The target is SsrA-binding protein from Pseudomonadota, which works with tmRNA to rescue stalled bacterial ribosomes. The site considered here spans several of its strands, the adjoining loops and nearby helices.

Target sequence: MSIIDNRKAFHDYFIEETYEAGLVLEGWEVKAIRAGRANIKEAYVILRGEELFILGMHISALQSASTHVETDPVRTRKLLMHAKEIAKLIGKVERAGFTLVPLDLHYAKGRIKATIGLAKGKKQYDKRESEKERDWERDKARLMRVKT

Starting sequence of the 93-residue helical minibinder: SLEASLRRNRRAVRRAKHLGRRGRRRARRRFRRNIKRYDKLIDRLEKKVKKLFKQRKKQSKKQKKQNKKQQQKLKHQIQQASNLASAMRNFLR

Predicted complex (target, then binder):
Amino acid sequence: MSIIDNRKAFHDYFIEETYEAGLVLEGWEVKAIRAGRANIKEAYVILRGEELFILGMHISALQSASTHVETDPVRTRKLLMHAKEIAKLIGKVERAGFTLVPLDLHYAKGRIKATIGLAKGKKQYDKRESEKERDWERDKARLMRVKT
Amino acid sequence: SLEASLRRNRRAVRRAKHLGRRGRRRARRRFRRNIKRYDKLIDRLEKKVKKLFKQRKKQSKKQKKQNKKQQQKLKHQIQQASNLASAMRNFLR
């Protein structure tokens, strides 16, 4: 049963394969997702250290959540997937041009799960930026100066 | 530039697959260093994306459009660095 779909992803990307993943969620997040308070339109997925993470997923806490509970709406959340599938994904993303995109949140066996797409397609790189980016580019360049 | 660094290191990963024992040892040390640097870069980029997302609520239509373009660029860079670091980790296995 679907909770939320990322329809924009199907317009922006060619989806080559899909994978189902669990999510490591806090109690307030589960309640908020069940109440329809999740937004994955600007979310993205990354691989780090043989683990998967969903970033930029926005979950708004319910008013019933205590004001004393720390509720970061855009905290980074770990995705759960079988090790065999993660190893397969690592091999596929070694090729340039592939990205991982969240396609939906849904219920499976009473639990909240996500569908992750192995995607290829339009990505927007715009060489024109505001002055704010100038400072940021300098920091990235300094970090990437490597003695090789 | 970051793109140049990514290109150089992607080539290095491809070349490392054909190296002898001593060359592979040097490549492994290089990759361990670059994985750390890419992890730090990814952390900084993620913070910037979060900051841009929060700022968007207060911005004009024109500013929101520019903000979204900058976010897309940063997300692309995060994924490129993450994919390359994963390829380096795969080589180290």

All structures and binding changes here come from a model's predictions, not from measurement.

At the start, the binder's second helix offers Asp39, Asp43 and Glu46 as salt-bridge partners for target Arg48. Its third helix lies along the target's strands and continues past target Ile90, Val93 and Glu94. Each candidate is made from the best design so far, called the template, and is compared with it. Mutated residues always belong to the binder.

## Candidate 1: positions 3 and 44

Glu3 to Asp changes the first helix and Arg44 to Lys the second. Neither original residue holds a steady target contact. In the prediction, the pair seems not to matter for binding. Both replacements keep their charge and stay uninvolved, which probably explains the result. The template stays.

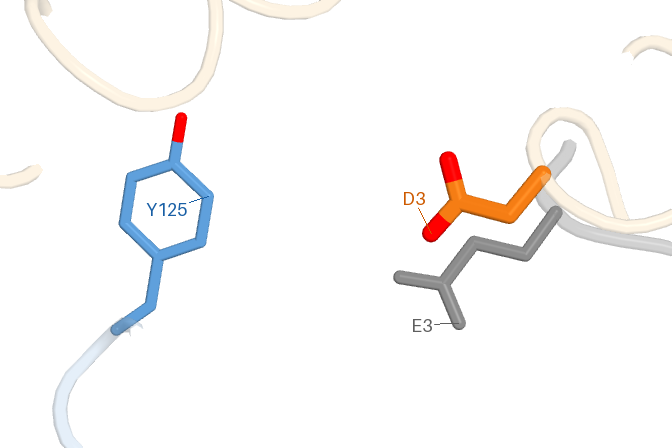
Glu3 to Asp near target Tyr125, with the old side chain gray, the new one orange and the target blue. Throughout, dashed lines are the polar contacts of just the one model drawn; the text goes by what most predictions agree on, which may be fewer bonds.

## Candidate 2: positions 48 and 83

Lys48 to Glu alters a second-helix residue with no lasting contact, while Asn83 to Ser shortens a third-helix residue resting on target Val93. By the model's reckoning, this is a weaker binder, so the template stays. Ser83 still meets target Val93, and the contacts do not explain the decline.

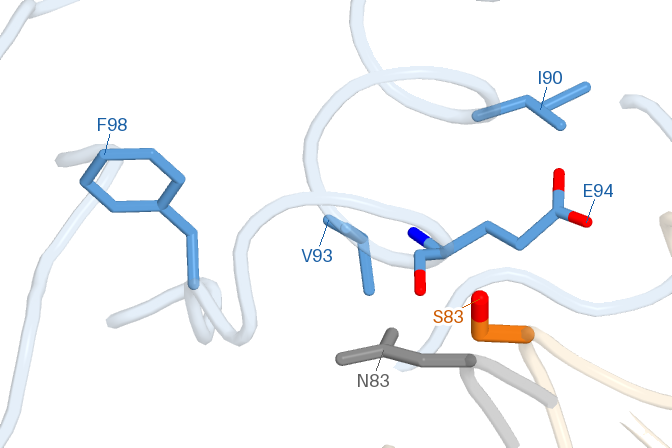
Asn83 to Ser, with target Ile90, Val93, Glu94 and Phe98.

## Candidate 3: positions 73 and 75

The third helix receives Lys73 to Glu and Lys75 to Phe. Lys73 has no steady partner, but Lys75 lies against target Tyr44 and hydrogen-bonds to the backbone of target Glu42. As modelled, the binder may well bind less avidly, and neither mutation is kept. In a shifted pose, Phe75 touches target Tyr44, Leu55 and Gly56. Its ring cannot donate lysine's hydrogen bond, a loss that may outweigh the added packing.

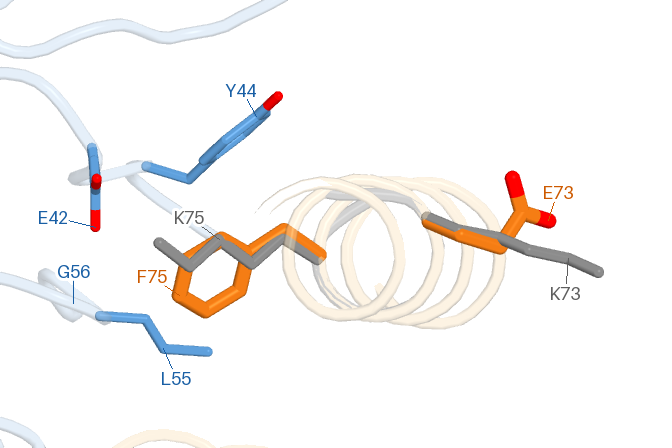
Lys75 to Phe and Lys73 to Glu, with the old binder overlaid on the new pose beside target Glu42, Tyr44, Leu55 and Gly56.

## Candidate 4: positions 68 and 86

Lys68 to Glu and Ser86 to Trp also fall in the third helix, where Lys68 grazes target Glu42 and Ser86 brushes target Leu47 and Ile90. The predicted interaction loses much strength, and the template stands. Trp86 presses on target Ile90, the binder shifts, and its Gln79 loses a hydrogen bond to the backbone of target Leu100. The ring may be too bulky here. Glu68 pairs with target Lys8 but also nears target Glu42, so repulsion could contribute.

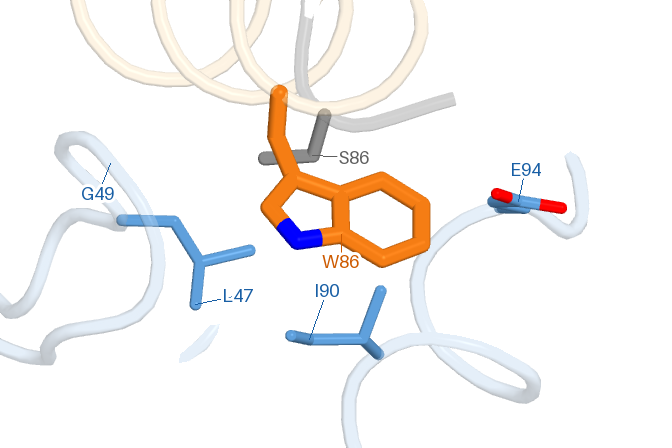
Ser86 to Trp, with target Leu47, Gly49, Ile90 and Glu94.

## Candidate 5: positions 17, 38 and 82

Each helix takes a mutation: Lys17 to His, Tyr38 to Asn and Ser82 to Val. Lys17 just reaches target Glu94, Tyr38 has no steady contact, and Ser82 hydrogen-bonds to the backbone of target Leu47. The model reports impaired binding, so all are dropped. Val82 meets target Ile46 and Leu47, while the shifted binder loses the bridge from its Asp39 to target Arg48. A branched side chain may crowd the strand where serine fits.

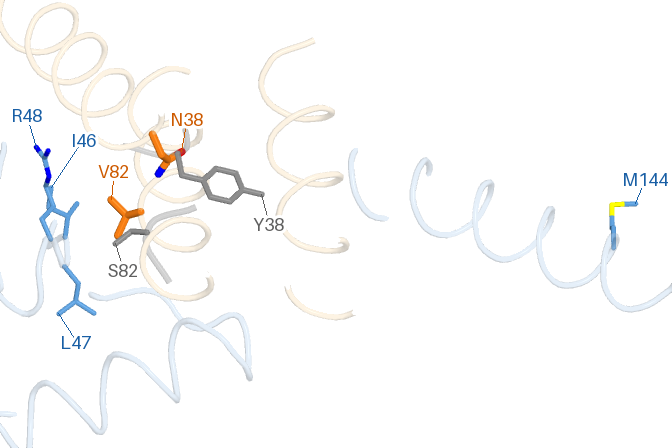
Ser82 to Val and Tyr38 to Asn, with target Ile46, Leu47, Arg48 and Met144.

## Candidate 6: positions 53 and 90

Phe53 to Arg replaces a second-helix ring lying on target His58 and Val74. Asn90 to Leu replaces a third-helix amide against target Ile90. The pair seems to help predicted binding, and this candidate becomes the template. With the pose adjusted, Arg53 forms a salt bridge with target Glu42 and a hydrogen bond to the backbone of target Gly56. Leu90 covers target Ala87 and Ile90, a nonpolar patch that should suit it. Either mutation could supply the gain.

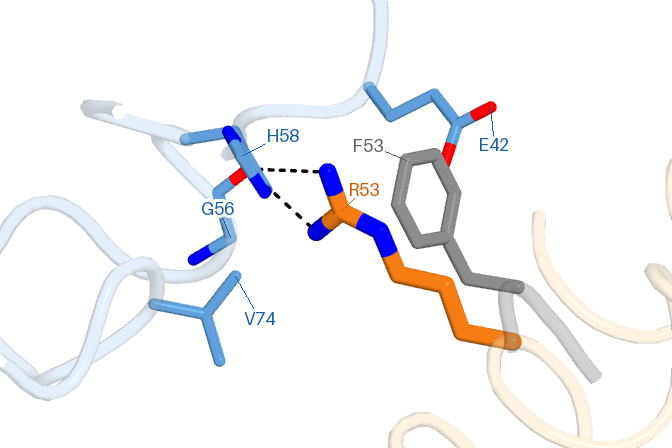
Phe53 to Arg, with target Glu42, Gly56, His58 and Val74.

## Candidate 7: positions 14 and 86

The mutations are Arg14 to Tyr, in the first helix, and Ser86 to Ile. In this template Arg14 hydrogen-bonds to the target backbone at Glu94, and Ser86 does so at Leu47 while touching target Ile90. The model judges this a weaker binder, and it is set aside. Tyr14 reaches the target helix running from Trp136 to Met144, and Ile86 meets target Leu47 and Ile90. However, binder Gln79 loses its hydrogen bonds to the target backbone, suggesting that the new packing displaces the third helix.

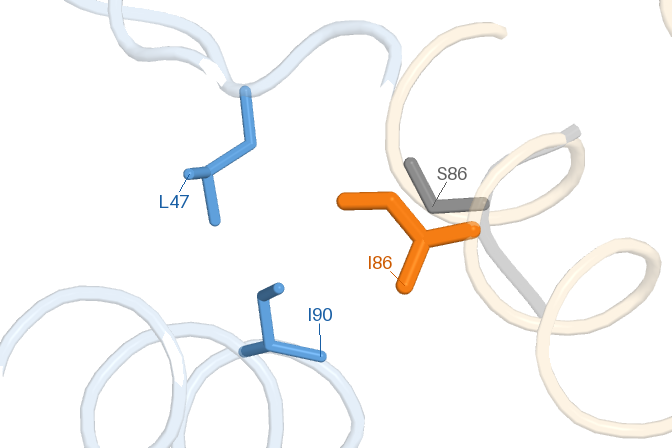
Ser86 to Ile beside target Leu47 and Ile90, with the old binder overlaid on the new pose.

## Candidate 8: positions 86 and 89

Ser86 to Ala removes the hydroxyl beside target Leu47, and Arg89 to Tyr replaces a third-helix residue resting on target Gly49. The computed binder may well bind more avidly, and both mutations enter the template. Ala86 nestles against target Leu47 and Ile90, while Tyr89 spreads over target Gly49 and Glu50. Alanine plausibly offers nonpolar contact without the bulk of tryptophan or isoleucine, though tyrosine may share the credit.

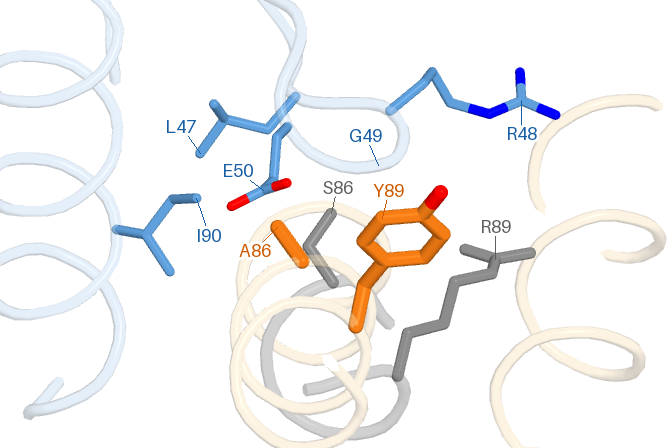
Ser86 to Ala and Arg89 to Tyr, with target Leu47, Gly49, Glu50 and Ile90.

## Candidate 9: positions 69 and 74

Lys69 to Glu and Leu74 to Lys change third-helix residues that lack steady contacts. The modelled interaction keeps its strength, and the template is unchanged. Neither new side chain engages the target, which is probably why the altered charges are tolerated.

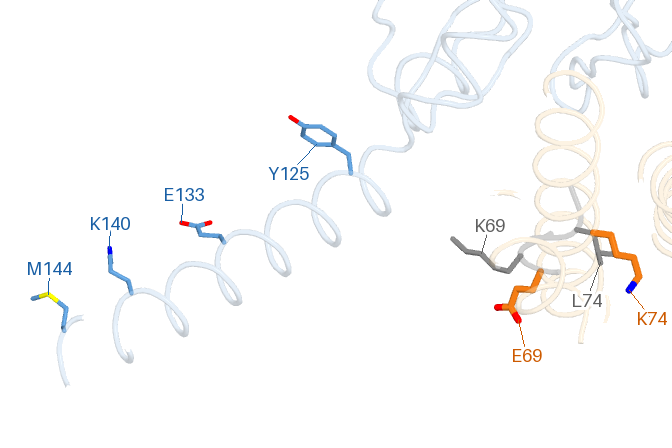
Lys69 to Glu and Leu74 to Lys, with target Tyr125, Glu133, Lys140 and Met144.

## Candidate 10: positions 70 and 82

Gln70 to Ile replaces a third-helix residue lying on target Trp136, and Ser82 to Tyr replaces one that now skims target Ile46 and Leu47. The model returns greatly impaired binding, and the template stays. Ile70 finds no partner. Tyr82 contacts target Ile46 and Arg48, while binder Asp43 and Glu46 lose their bridges to that arginine. The ring probably wedges the surfaces apart.

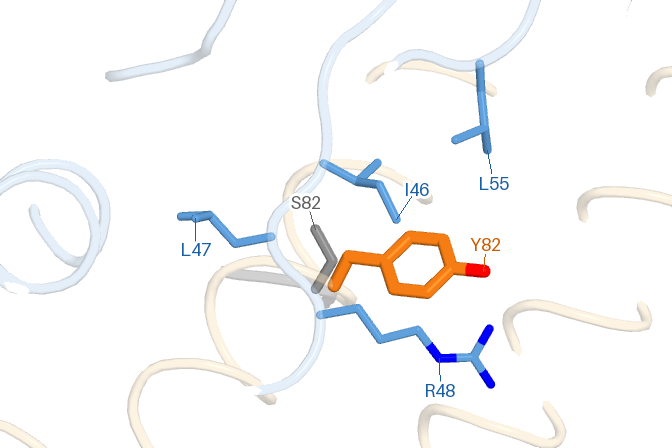
Ser82 to Tyr, with target Ile46, Leu47, Arg48 and Leu55.

## Candidate 11: positions 1 and 75

Ser1 to Asp changes the chain's tip, which grazes target Thr148. Lys75 to Tyr replaces the lysine held against target Tyr44 and the Glu42 backbone. These mutations seem to hurt predicted binding and are dropped. Asp1 is unengaged, Tyr75 touches target Tyr44, Leu55 and Gly56, and binder Arg53 loses its bridge to target Glu42. As with phenylalanine, aromatic packing appears a poor exchange for lysine's polar contact.

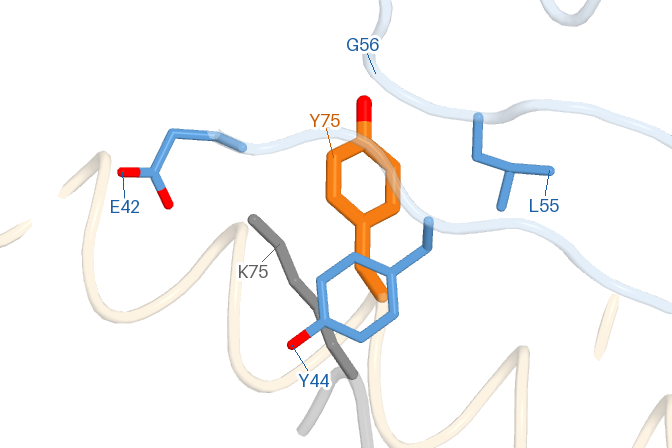
Lys75 to Tyr, with target Glu42, Tyr44, Leu55 and Gly56.

## Candidate 12: positions 14 and 74

Arg14 to His alters a residue now only brushing target Glu94, and Leu74 to Phe alters one without a steady partner. By the model's estimate, this binds about as well as the template, which stays. His14 hydrogen-bonds to target Glu94 and Phe74 meets target Trp136. Why these additions bring no clear gain is not evident from the contacts.

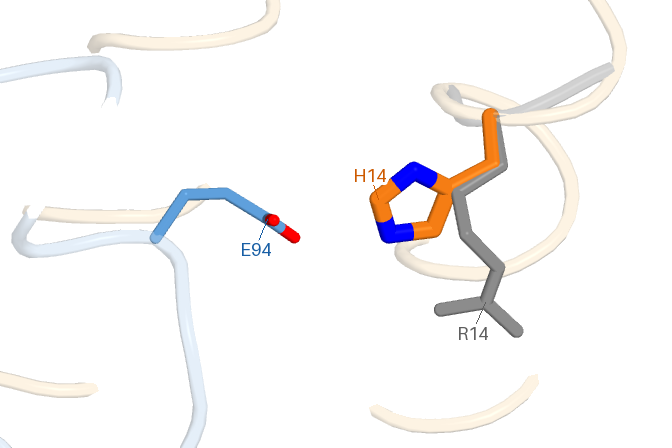
Arg14 to His beside target Glu94, with the old binder overlaid on the new pose.

## Candidate 13: positions 82 and 89

Ser82 to Met lengthens the side chain next to target Ile46 and Leu47. Tyr89 to Phe removes a hydroxyl from the ring over target Gly49 and Glu50. The binder is expected to bind far less avidly, and neither is kept. Met82 additionally reaches target Val93 and Phe89 target Ile90, but binder Ala86 loses its packing. Given the valine and tyrosine results, crowding at position 82 is the likelier cause.

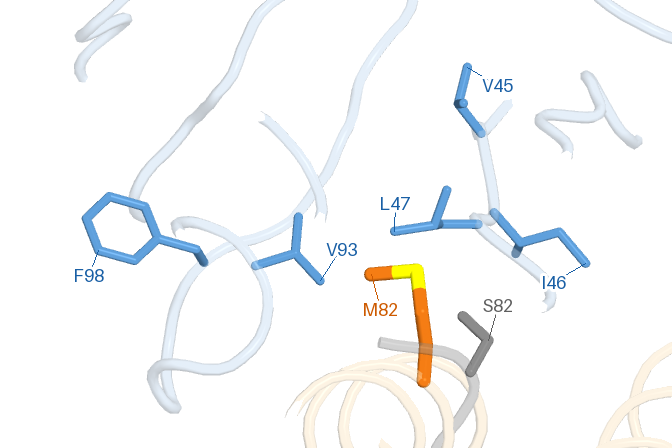
Ser82 to Met, with target Val45, Ile46, Leu47, Val93 and Phe98.

## Candidate 14: positions 40, 46 and 81

Lys40 to Arg and Glu46 to Ile change the second helix, and Ala81 to Met the third. Only Glu46 has steady contacts, bridging to target Arg48 and leaning on target Leu55. The predicted interaction gains strength, and all three join the template. Binder Ile46 gives up the bridge but stays on target Leu55, while Arg40 and Met81 remain unengaged. A nonpolar neighbor may suit that leucine better, with binder Asp39 and Asp43 still serving the arginine, but no variant isolates this mutation.

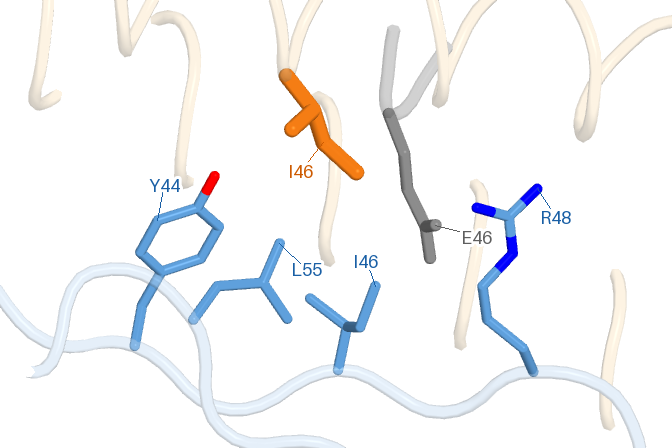
Glu46 to Ile, with target Tyr44, Ile46, Arg48 and Leu55.

## Candidate 15: positions 53 and 73

Arg53 to Lys changes the partner of target Glu42 and Gly56, and Lys73 to Gln neutralizes a residue now bridging to target Glu137. The model shows essentially unaltered binding, so the template holds. Lys53 keeps the salt bridge without the backbone hydrogen bond, and Gln73 makes only glancing contacts. The lost interactions apparently contribute little.

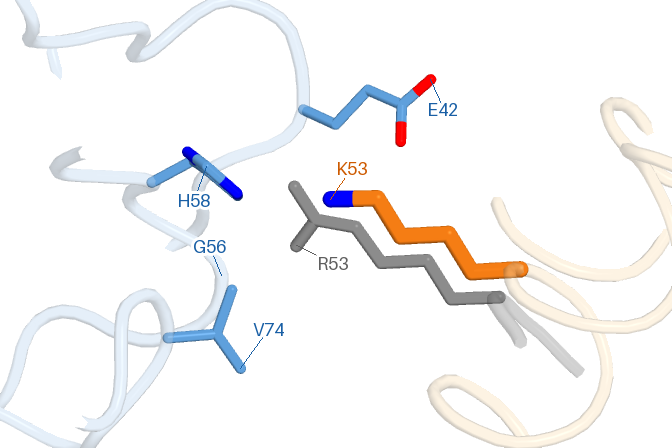
Arg53 to Lys, with target Glu42, Gly56, His58 and Val74.

## Candidate 16: positions 44 and 74

Arg44 to His and Leu74 to Val replace residues now resting on target Leu143 and Trp136, respectively. They seem to make no difference to computed binding and are not carried forward. His44 keeps its contact, whereas Val74 scarcely reaches the tryptophan, suggesting that close packing there is dispensable.

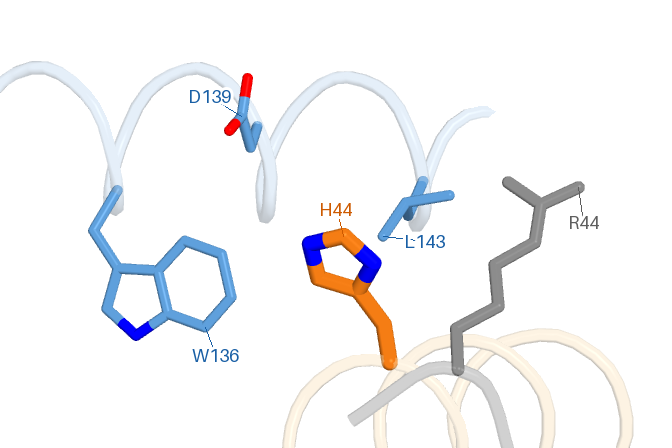
Arg44 to His, with target Trp136, Asp139 and Leu143.

## Candidate 17: positions 53, 66 and 72

Arg53 to Gly removes the side chain facing target Glu42 and Gly56. In the third helix, Gln66 to His changes an unengaged residue and Gln72 to Val one that grazes target Tyr13. As predicted, the binder may well bind just as before, and the template stays. Gly53 and Val72 lack steady contacts, and His66 touches target Lys132. Binder Lys68 and Lys75 now bridge to target Glu42, perhaps compensating for the arginine.

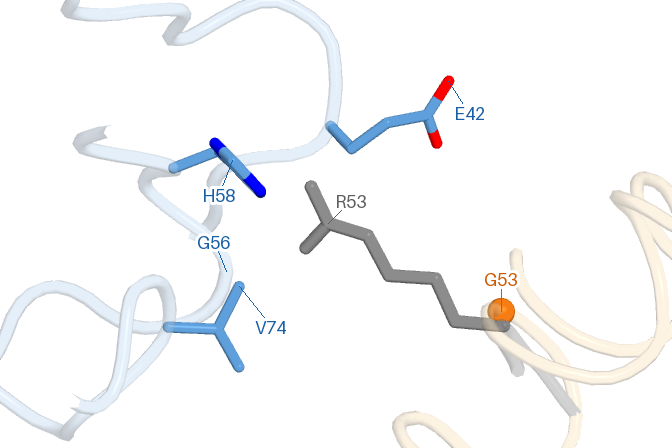
Arg53 to Gly, with target Glu42, Gly56, His58 and Val74.

## The final design and what the target wants

Candidate 14 is the overall best, predicted to bind far better than the start. It carries Lys40 to Arg, Glu46 to Ile, Phe53 to Arg, Ala81 to Met, Ser86 to Ala, Arg89 to Tyr and Asn90 to Leu.

Final sequence: SLEASLRRNRRAVRRAKHLGRRGRRRARRRFRRNIKRYDRLIDRLIKKVKKLRKQRKKQSKKQKKQNKKQQQKLKHQIQQMSNLAAAMYLFLR

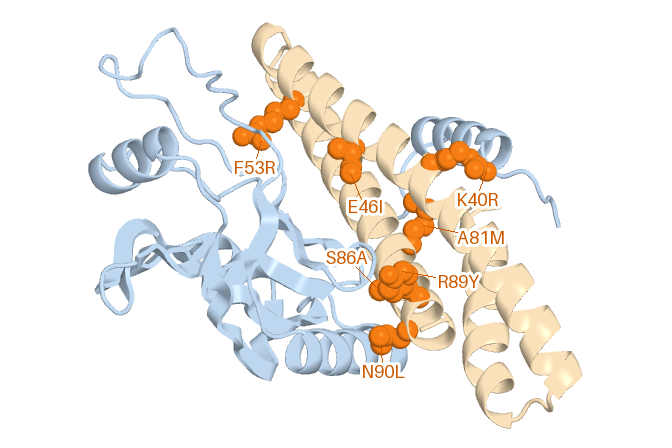
The final complex, with the target pale blue, the binder pale orange and side chains that differ from the start as orange spheres.

Because mutations come in groups, preferences at single positions are inferences. The predictions favor a third helix seated close to the target's strands, with small side chains at binder positions 82 and 86, here serine and alanine. They favor keeping binder Lys75 against target Tyr44 and the Glu42 backbone. Binder Gln79, never mutated, hydrogen-bonds to target Val45, Thr99 and Leu100, and several poorer candidates disturb it. Farther along, the favored design puts an aromatic residue at 89 over target Gly49 and Glu50, and a nonpolar one at 90 against target Ala87 and Ile90.

On the binder's second helix, the favored arrangement has acids at 39 and 43 for target Arg48 and a nonpolar residue at 46 for target Leu55. A positive charge near target Glu42 appears welcome but need not come from position 53, and binder positions 44 and 74 tolerate variety. Above all, the predictions favor avoiding aromatic rings at 75, anything larger than serine at 82, and bulk at 86, where new local contacts tend to come at the expense of the surrounding interface.